Client: The target is from linear gramicidin synthase subunit D: MLFITGVTGFLGGAVLEKILTSNSSVKLLLLARASDPQQGLERVRDNMRKFKVSEETLAALSEENILIGDLSQPEGFLNDPRLEQVTHVLNCAAVASFGNNPLIWKVNVEGTLALARRMNQVAGLQRFLHVGTAMSCTPEQDSLVAEKRGVQRKRRASGGIYVFEIHH

The starting minibinder is: KKPKFDYILIMPDEKDGELIIFILNTDQIEAFLEAKTDEELEKVKEKYAKEFKKETGVDLDFPLAKKIKKFFDENPELRELFEEFR

Predicted starting complex, target first:
Amino acid sequence: MLFITGVTGFLGGAVLEKILTSNSSVKLLLLARASDPQQGLERVRDNMRKFKVSEETLAALSEENILIGDLSQPEGFLNDPRLEQVTHVLNCAAVASFGNNPLIWKVNVEGTLALARRMNQVAGLQRFLHVGTAMSCTPEQDSLVAEKRGVQRKRRASGGIYVFEIHH
Amino acid sequence: KKPKFDYILIMPDEKDGELIIFILNTDQIEAFLEAKTDEELEKVKEKYAKEFKKETGVDLDFPLAKKIKKFFDENPELRELFEEFR
């Protein structure tokens, strides 16, 4: 099973769009901030609609794919028993928090460490992929550039990173 | 046996505004961290250049190797994450 964080963000959403539009049969667990699994599912589907994913394709997602949680409060989801079935983690949530708020950055790094420590205890874990960004421009300029290039970079990254883990 | 760890580093290309995505494993991250001189960093670049080109499609030149090293040197909290999978 593949556990993905940050699926309501740009990069995590771009990766999920490629999974959903491929012929992959990978089982998905998706971290979402929501009050309940139905709200979480709708938030993920709404983000997929921004990537022009069809409603027929979105029907492949259900509430069973949703883990309610927040990387800034990892104790809220790290005890979920479905995590014991995870073989691959794709952590995109840290990229979504690279805004101009240093406190949010620090909290998400600490949450990422808690996630990594928890997942390192999962007997079936094979790979942990962490996405980070080195921003050298103003946050406003970087956000615009990253949004435009997320589509371009998804073609490069999904071919190199995700395809390797899903097909082999 | 420990799980494999990959650091996916996204950097803006200053020349044309495109994003460059780097995929770094624990051996590569450690090699960048341990290089103390430009001569040592040149050796790290040469050691990994072929693998880097094959996996990312990006040529690992010396200016780029310096940017990667600077990123990890300036973000010591990310070392704790890398250490979980060493």

Where do they meet?

Consultant: The binder's first strand pairs with the target's backbone from Q126 to A134, while its fourth helix lies against the target's W105 to N120. Every structure and outcome here is a computed prediction, not a laboratory measurement.

Client: The first mutant has I10K, E77Y and L78F. Binder I10 touches target L11, V131 and T133; E77 and L78 touch target V109 and W105 respectively. Is binding diminished?

Consultant: Yes, predicted binding is diminished, so the start remains the running best. K10 loses target L11 and a backbone hydrogen bond to A134, and F78 has no lasting contact. A charge probably suits that hydrophobic patch poorly, though no swap is isolated.

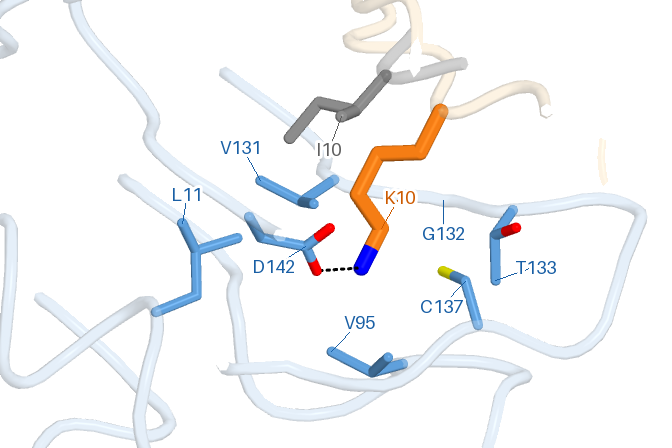
I10K near target L11, V131 and T133, with the old side chain gray, the new one orange and target residues blue. These views use one predicted model apiece and draw its polar contacts as dashes; only those that persist from model to model count as bonds in the text.

Client: Take I10V with I21Y. Binder I10 sits in that patch, while I21 has no stable partner. If built, would this mutant beat the running best?

Consultant: Probably not; they'd be about even. V10 gives up target L11 and V131 but keeps its backbone bonds to G132 and A134, and Y21 grazes target L11 and R155. A smaller hydrophobic residue seems tolerable while the strands stay paired.

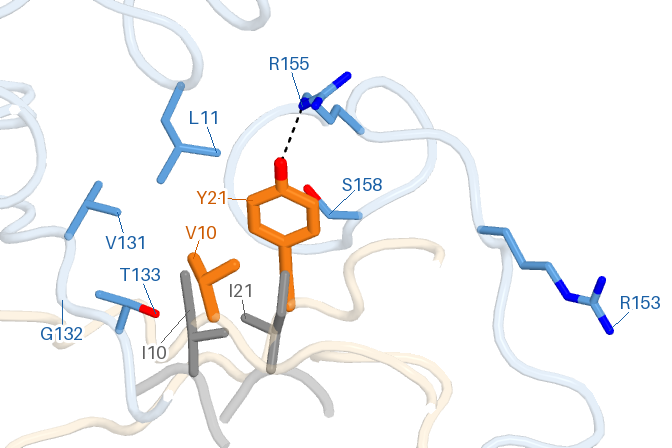
I10V and I21Y with target L11, V131, T133 and R155.

Client: Do I21Q and E84P improve recognition? Binder I21 holds nothing, but E84 forms a salt bridge with target R117 and a backbone hydrogen bond to N120.

Consultant: No; predicted recognition is essentially unaffected, and the start stays. Q21 hydrogen-bonds to the backbone of target I161, while P84 keeps target N120 but loses R117. Gain and loss may cancel.

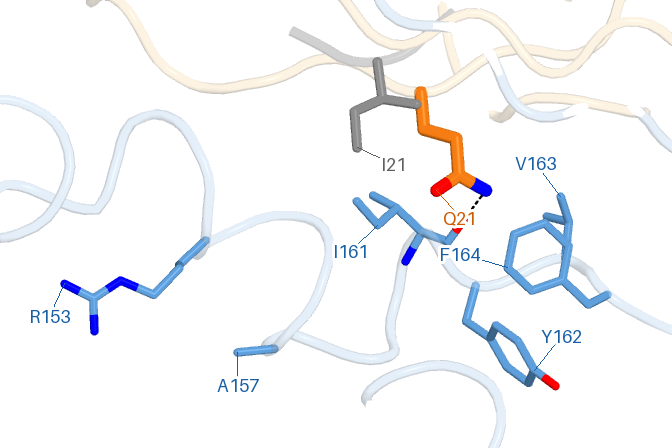
I21Q with target I161, Y162, V163 and F164.

Client: How do K4E, D6L and F71Y alter recognition? Binder K4 lies near the equally positive target R127, D6 salt-bridges that arginine and touches target L129, and F71 touches target A134.

Consultant: Predicted recognition improves, making this the running best. E4 takes over the bridge to target R127, L6 rests on target L129, and Y71 keeps target A134. Binder P12 and I21 also reach target M135 and F164. Removing repulsion and pairing two leucines plausibly help, but the swaps share the credit.

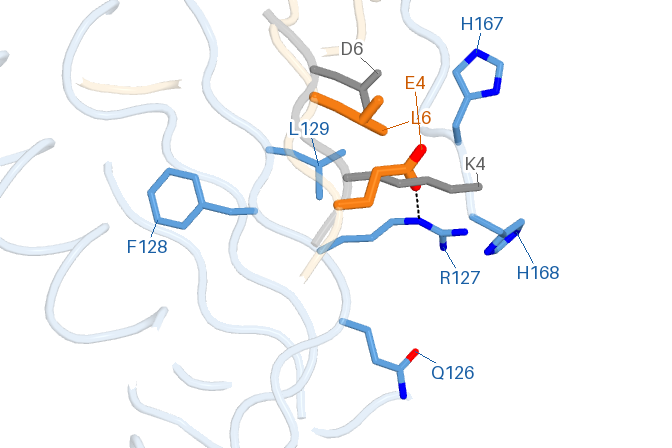
D6L and K4E with target R127, F128 and L129.

Client: Is binding diminished with L9F and E84D? Binder L9 touches target T133, and E84 both leans on and salt-bridges target R117.

Consultant: Yes, predicted binding drops sharply. F9 moves onto target A134, which binder M11 loses. D84 keeps the bridge but no longer nestles against target R117. The bulky ring may disturb the strand, or aspartate may be too short.

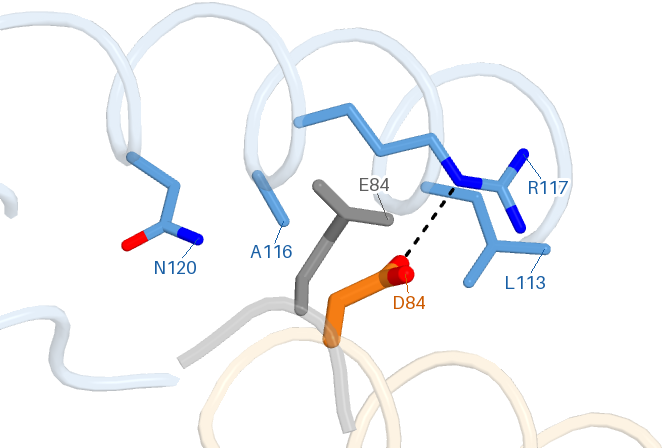
E84D with target A116, R117 and N120.

Client: Suppose L19A with I21V were built. Binder L19 only brushes target M135, and I21 contacts target F164. Would it outdo the running best?

Consultant: Probably not; they'd be roughly level, so neither swap is kept. A19 finds target R149 while V21 lets go of target F164, which looks like an even trade.

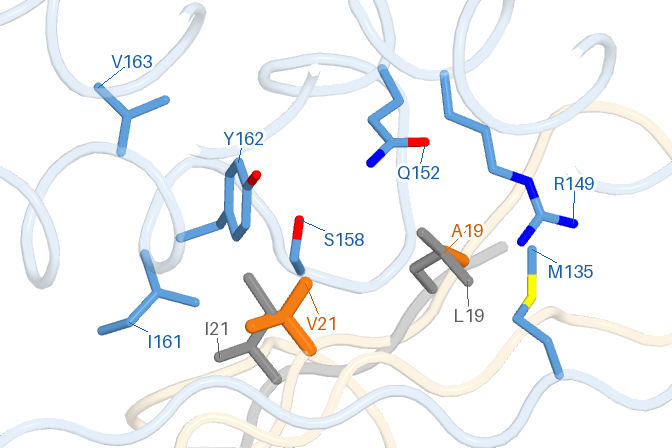
L19A and I21V with target M135, R149 and I161.

Client: Do L19P and E30L confer better recognition? Binder L19 has that faint contact with target M135, and E30 has no regular partner on the target.

Consultant: Yes, modelled recognition improves, and both swaps join the running best. P19 meets target R149, while L30 stays unengaged. As the binder shifts, its E80 bridges to target R117 and its E84 adds contacts with target A116 and N120, though contacts with target F164 and L113 drop away elsewhere. Proline may favor this seating, but E30L could contribute.

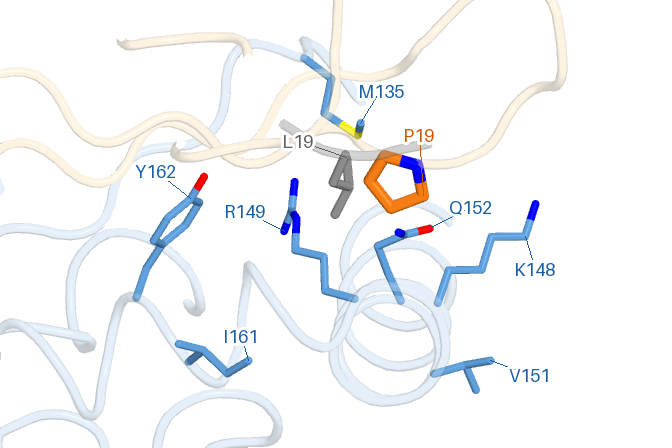
L19P with target M135 and R149.

Client: What do L6V and Y71W do to recognition? Binder L6 lies against target L129, and Y71 against target T133 and A134.

Consultant: It is predicted to worsen greatly. V6 keeps its backbone bonds but misses target L129, and binder E84 loses target A116 and N120. W71 retains the same partners. Valine may lack reach, or the larger ring may push the binder out of place.

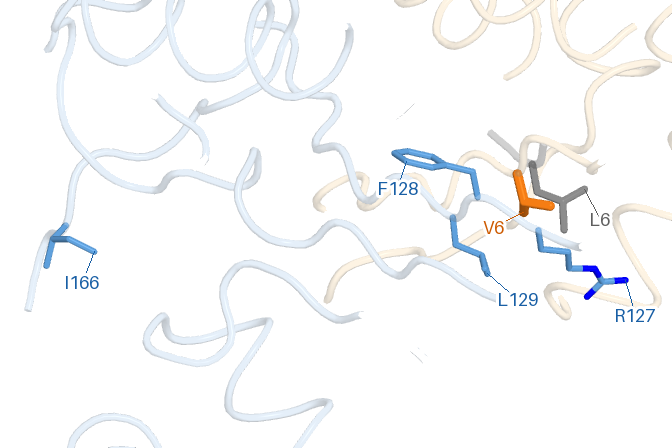
L6V with target R127, F128, L129 and I166.

Client: Does binding weaken with F5I and K54Y? Binder F5 touches target F128 and H130, while K54 makes no consistent contact.

Consultant: Yes, predicted binding is much weaker. I5 keeps target F128 but loses H130, and binder E84 slips off target A116. Since Y54 also sits clear of the target, the lost aromatic ring is the likelier cause.

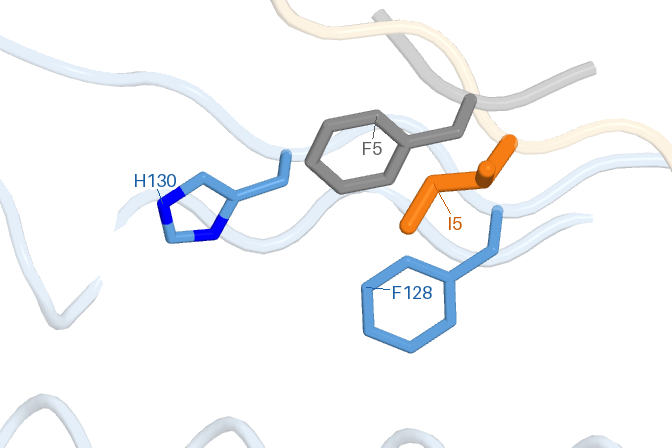
F5I with target F128 and H130.

Client: Would a mutant with E4D and L9Y beat the running best? Binder E4 bridges to target R127, and L9 touches target T133.

Consultant: Probably not; it is expected to fall far short. D4 preserves the bridge, but Y9 only skims target G132 to A134, and binder F5 and I10 lose target H130 and V131 respectively. As with L9F, an aromatic ring here may unsettle the strand, although both mutants also shorten a glutamate.

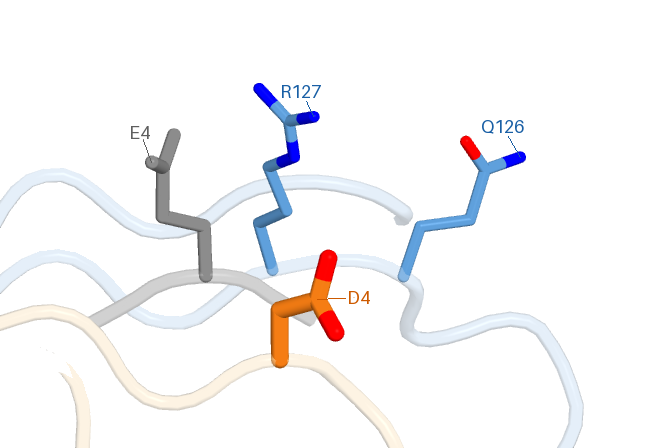
E4D with target Q126 and R127.

Client: Do E4R and E77Y improve recognition? Binder E4 pairs with target R127, and E77 rests on target W105 and V109.

Consultant: No, predicted recognition worsens markedly. R4 sets a positive charge beside target R127. Y77 adds a hydrogen bond to target H130, but binder N75 loses target W105 and binder E84 loses some of its hold. Turning attraction into repulsion probably outweighs the new bond.

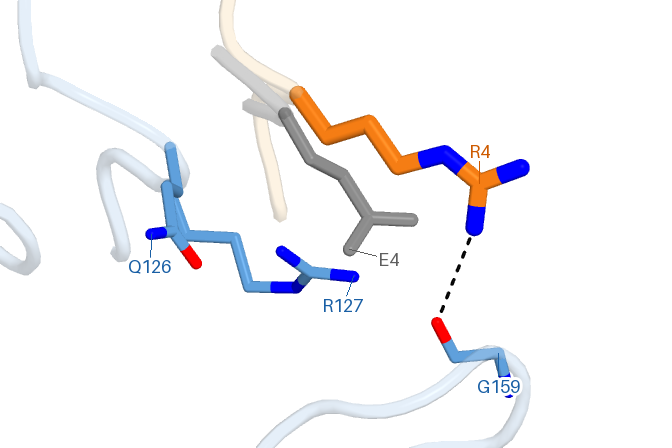
E4R with target Q126 and R127.

Client: How is recognition altered by L6D, P19E and Y71L? Binder L6 touches target L129, P19 target R149, and Y71 target T133 and A134.

Consultant: It is far worse in the prediction. D6 gains a bridge to target R127 and still touches L129, yet E19 disengages and L71 hardly reaches target T133. With binder E4 already serving that arginine, another acid may add too little to repay the lost packing.

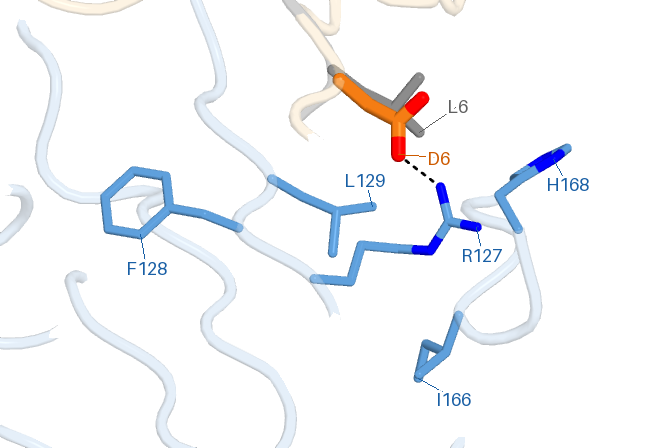
L6D with target R127, F128 and L129.

Client: Is binding diminished by I20V and T56S? Neither binder residue is in steady touch with the target.

Consultant: No; predicted binding is enhanced, and this becomes the running best. V20 and S56 make no steady contact either, so direct contacts don't explain it. Binder I8, I10 and P19 gain packing against target V163, T133 and M135 respectively, perhaps through a small adjustment within the binder.

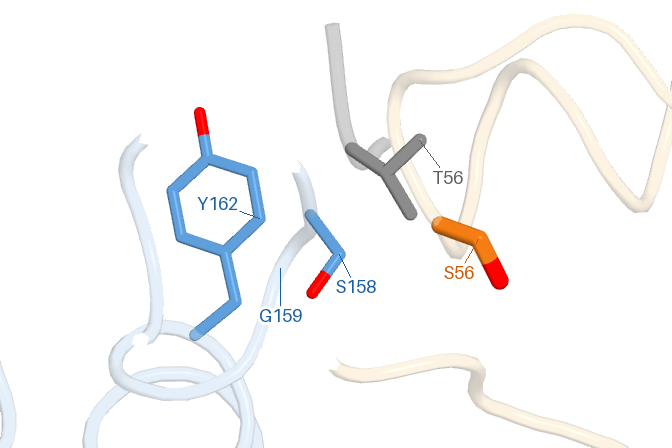
T56S with target S158, G159 and Y162.

Client: Consider E18K, I21A and E84I. Binder E18 bridges to target R149, I21 grazes target G159 and G160, and E84 engages target A116, R117 and N120. If built, would it bind better than the running best?

Consultant: Probably not; they are predicted to be about even, so the swaps are dropped. Both salt bridges go, and K18 faces the like charge of target R149. However, I84 lies against the same helix residues, and the A21 backbone hydrogen-bonds to target R155, which may compensate.

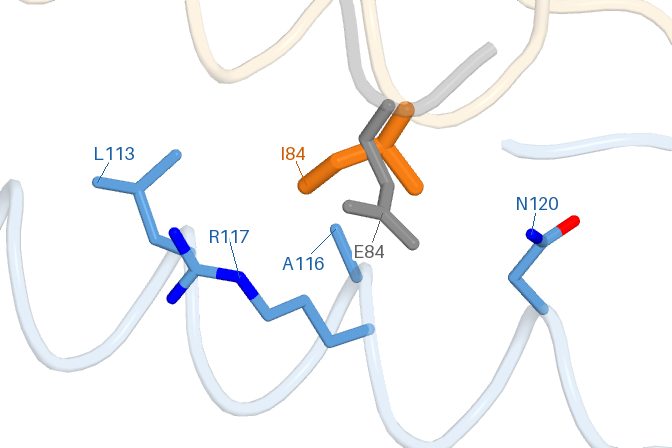
E84I with target A116, R117 and N120.

Client: Do P3A, E4K and L9P confer improved recognition? Binder P3 touches target L125 and Q126, E4 bridges to target R127, and L9 now just brushes target G132 and A134.

Consultant: No, computed recognition is far poorer. A3 keeps its partners, but K4 forfeits the bridge, P9 only grazes target G132, and binder I10 loses target T133. Proline lacks a backbone NH and tends to distort strands, so it may compound the charge reversal.

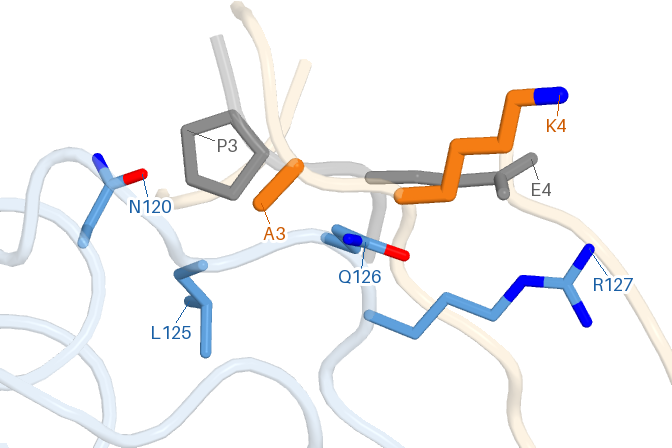
P3A and E4K with target L125, Q126 and R127.

Client: Which design is best overall?

Consultant: The one carrying K4E, D6L, L19P, I20V, E30L, T56S and F71Y. It is predicted to bind far better than the start, with a confidently modelled interface. Its sequence is: KKPEFLYILIMPDEKDGEPVIFILNTDQILAFLEAKTDEELEKVKEKYAKEFKKESGVDLDFPLAKKIKKYFDENPELRELFEEFR

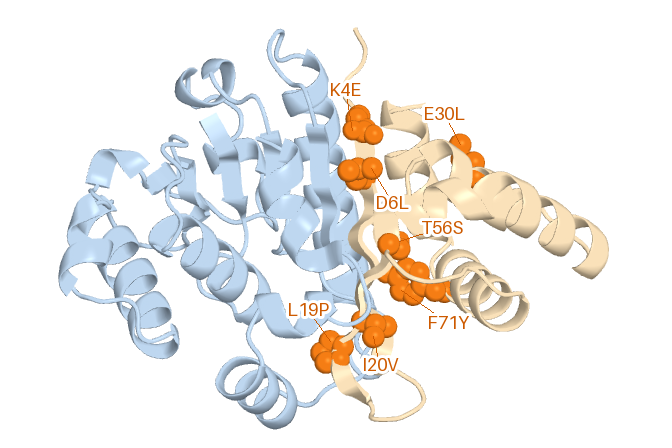
The final complex, with the target pale blue, the binder pale orange and side chains that differ from the start as orange spheres.

Client: So what does this target want from a binder?

Consultant: The predictions favor an intact strand whose positions 4, 6, 8 and 10 pair with the target's backbone. Along it, they favor glutamate at 4 for target R127, an aromatic ring at 5 for target F128 and H130, leucine at 6 for target L129, and hydrophobic residues at 8 and 10 around target V131.

Beside the strand, the favored design puts tyrosine at 71 on target A134 and proline at 19 on target M135. Its helix covers the target's W105 to A116 with binder L78, L81 and F85, while glutamates at 80 and 84 meet target R117. Isoleucine also appears tolerable at 84, and binder position 21 accepts varied side chains.

The swaps all come in groups, so each preference is an inference. With that caution, the predictions argue against a positive charge at binder position 4 or 10, an aromatic residue or proline at 9, and smaller side chains at 5 or 6.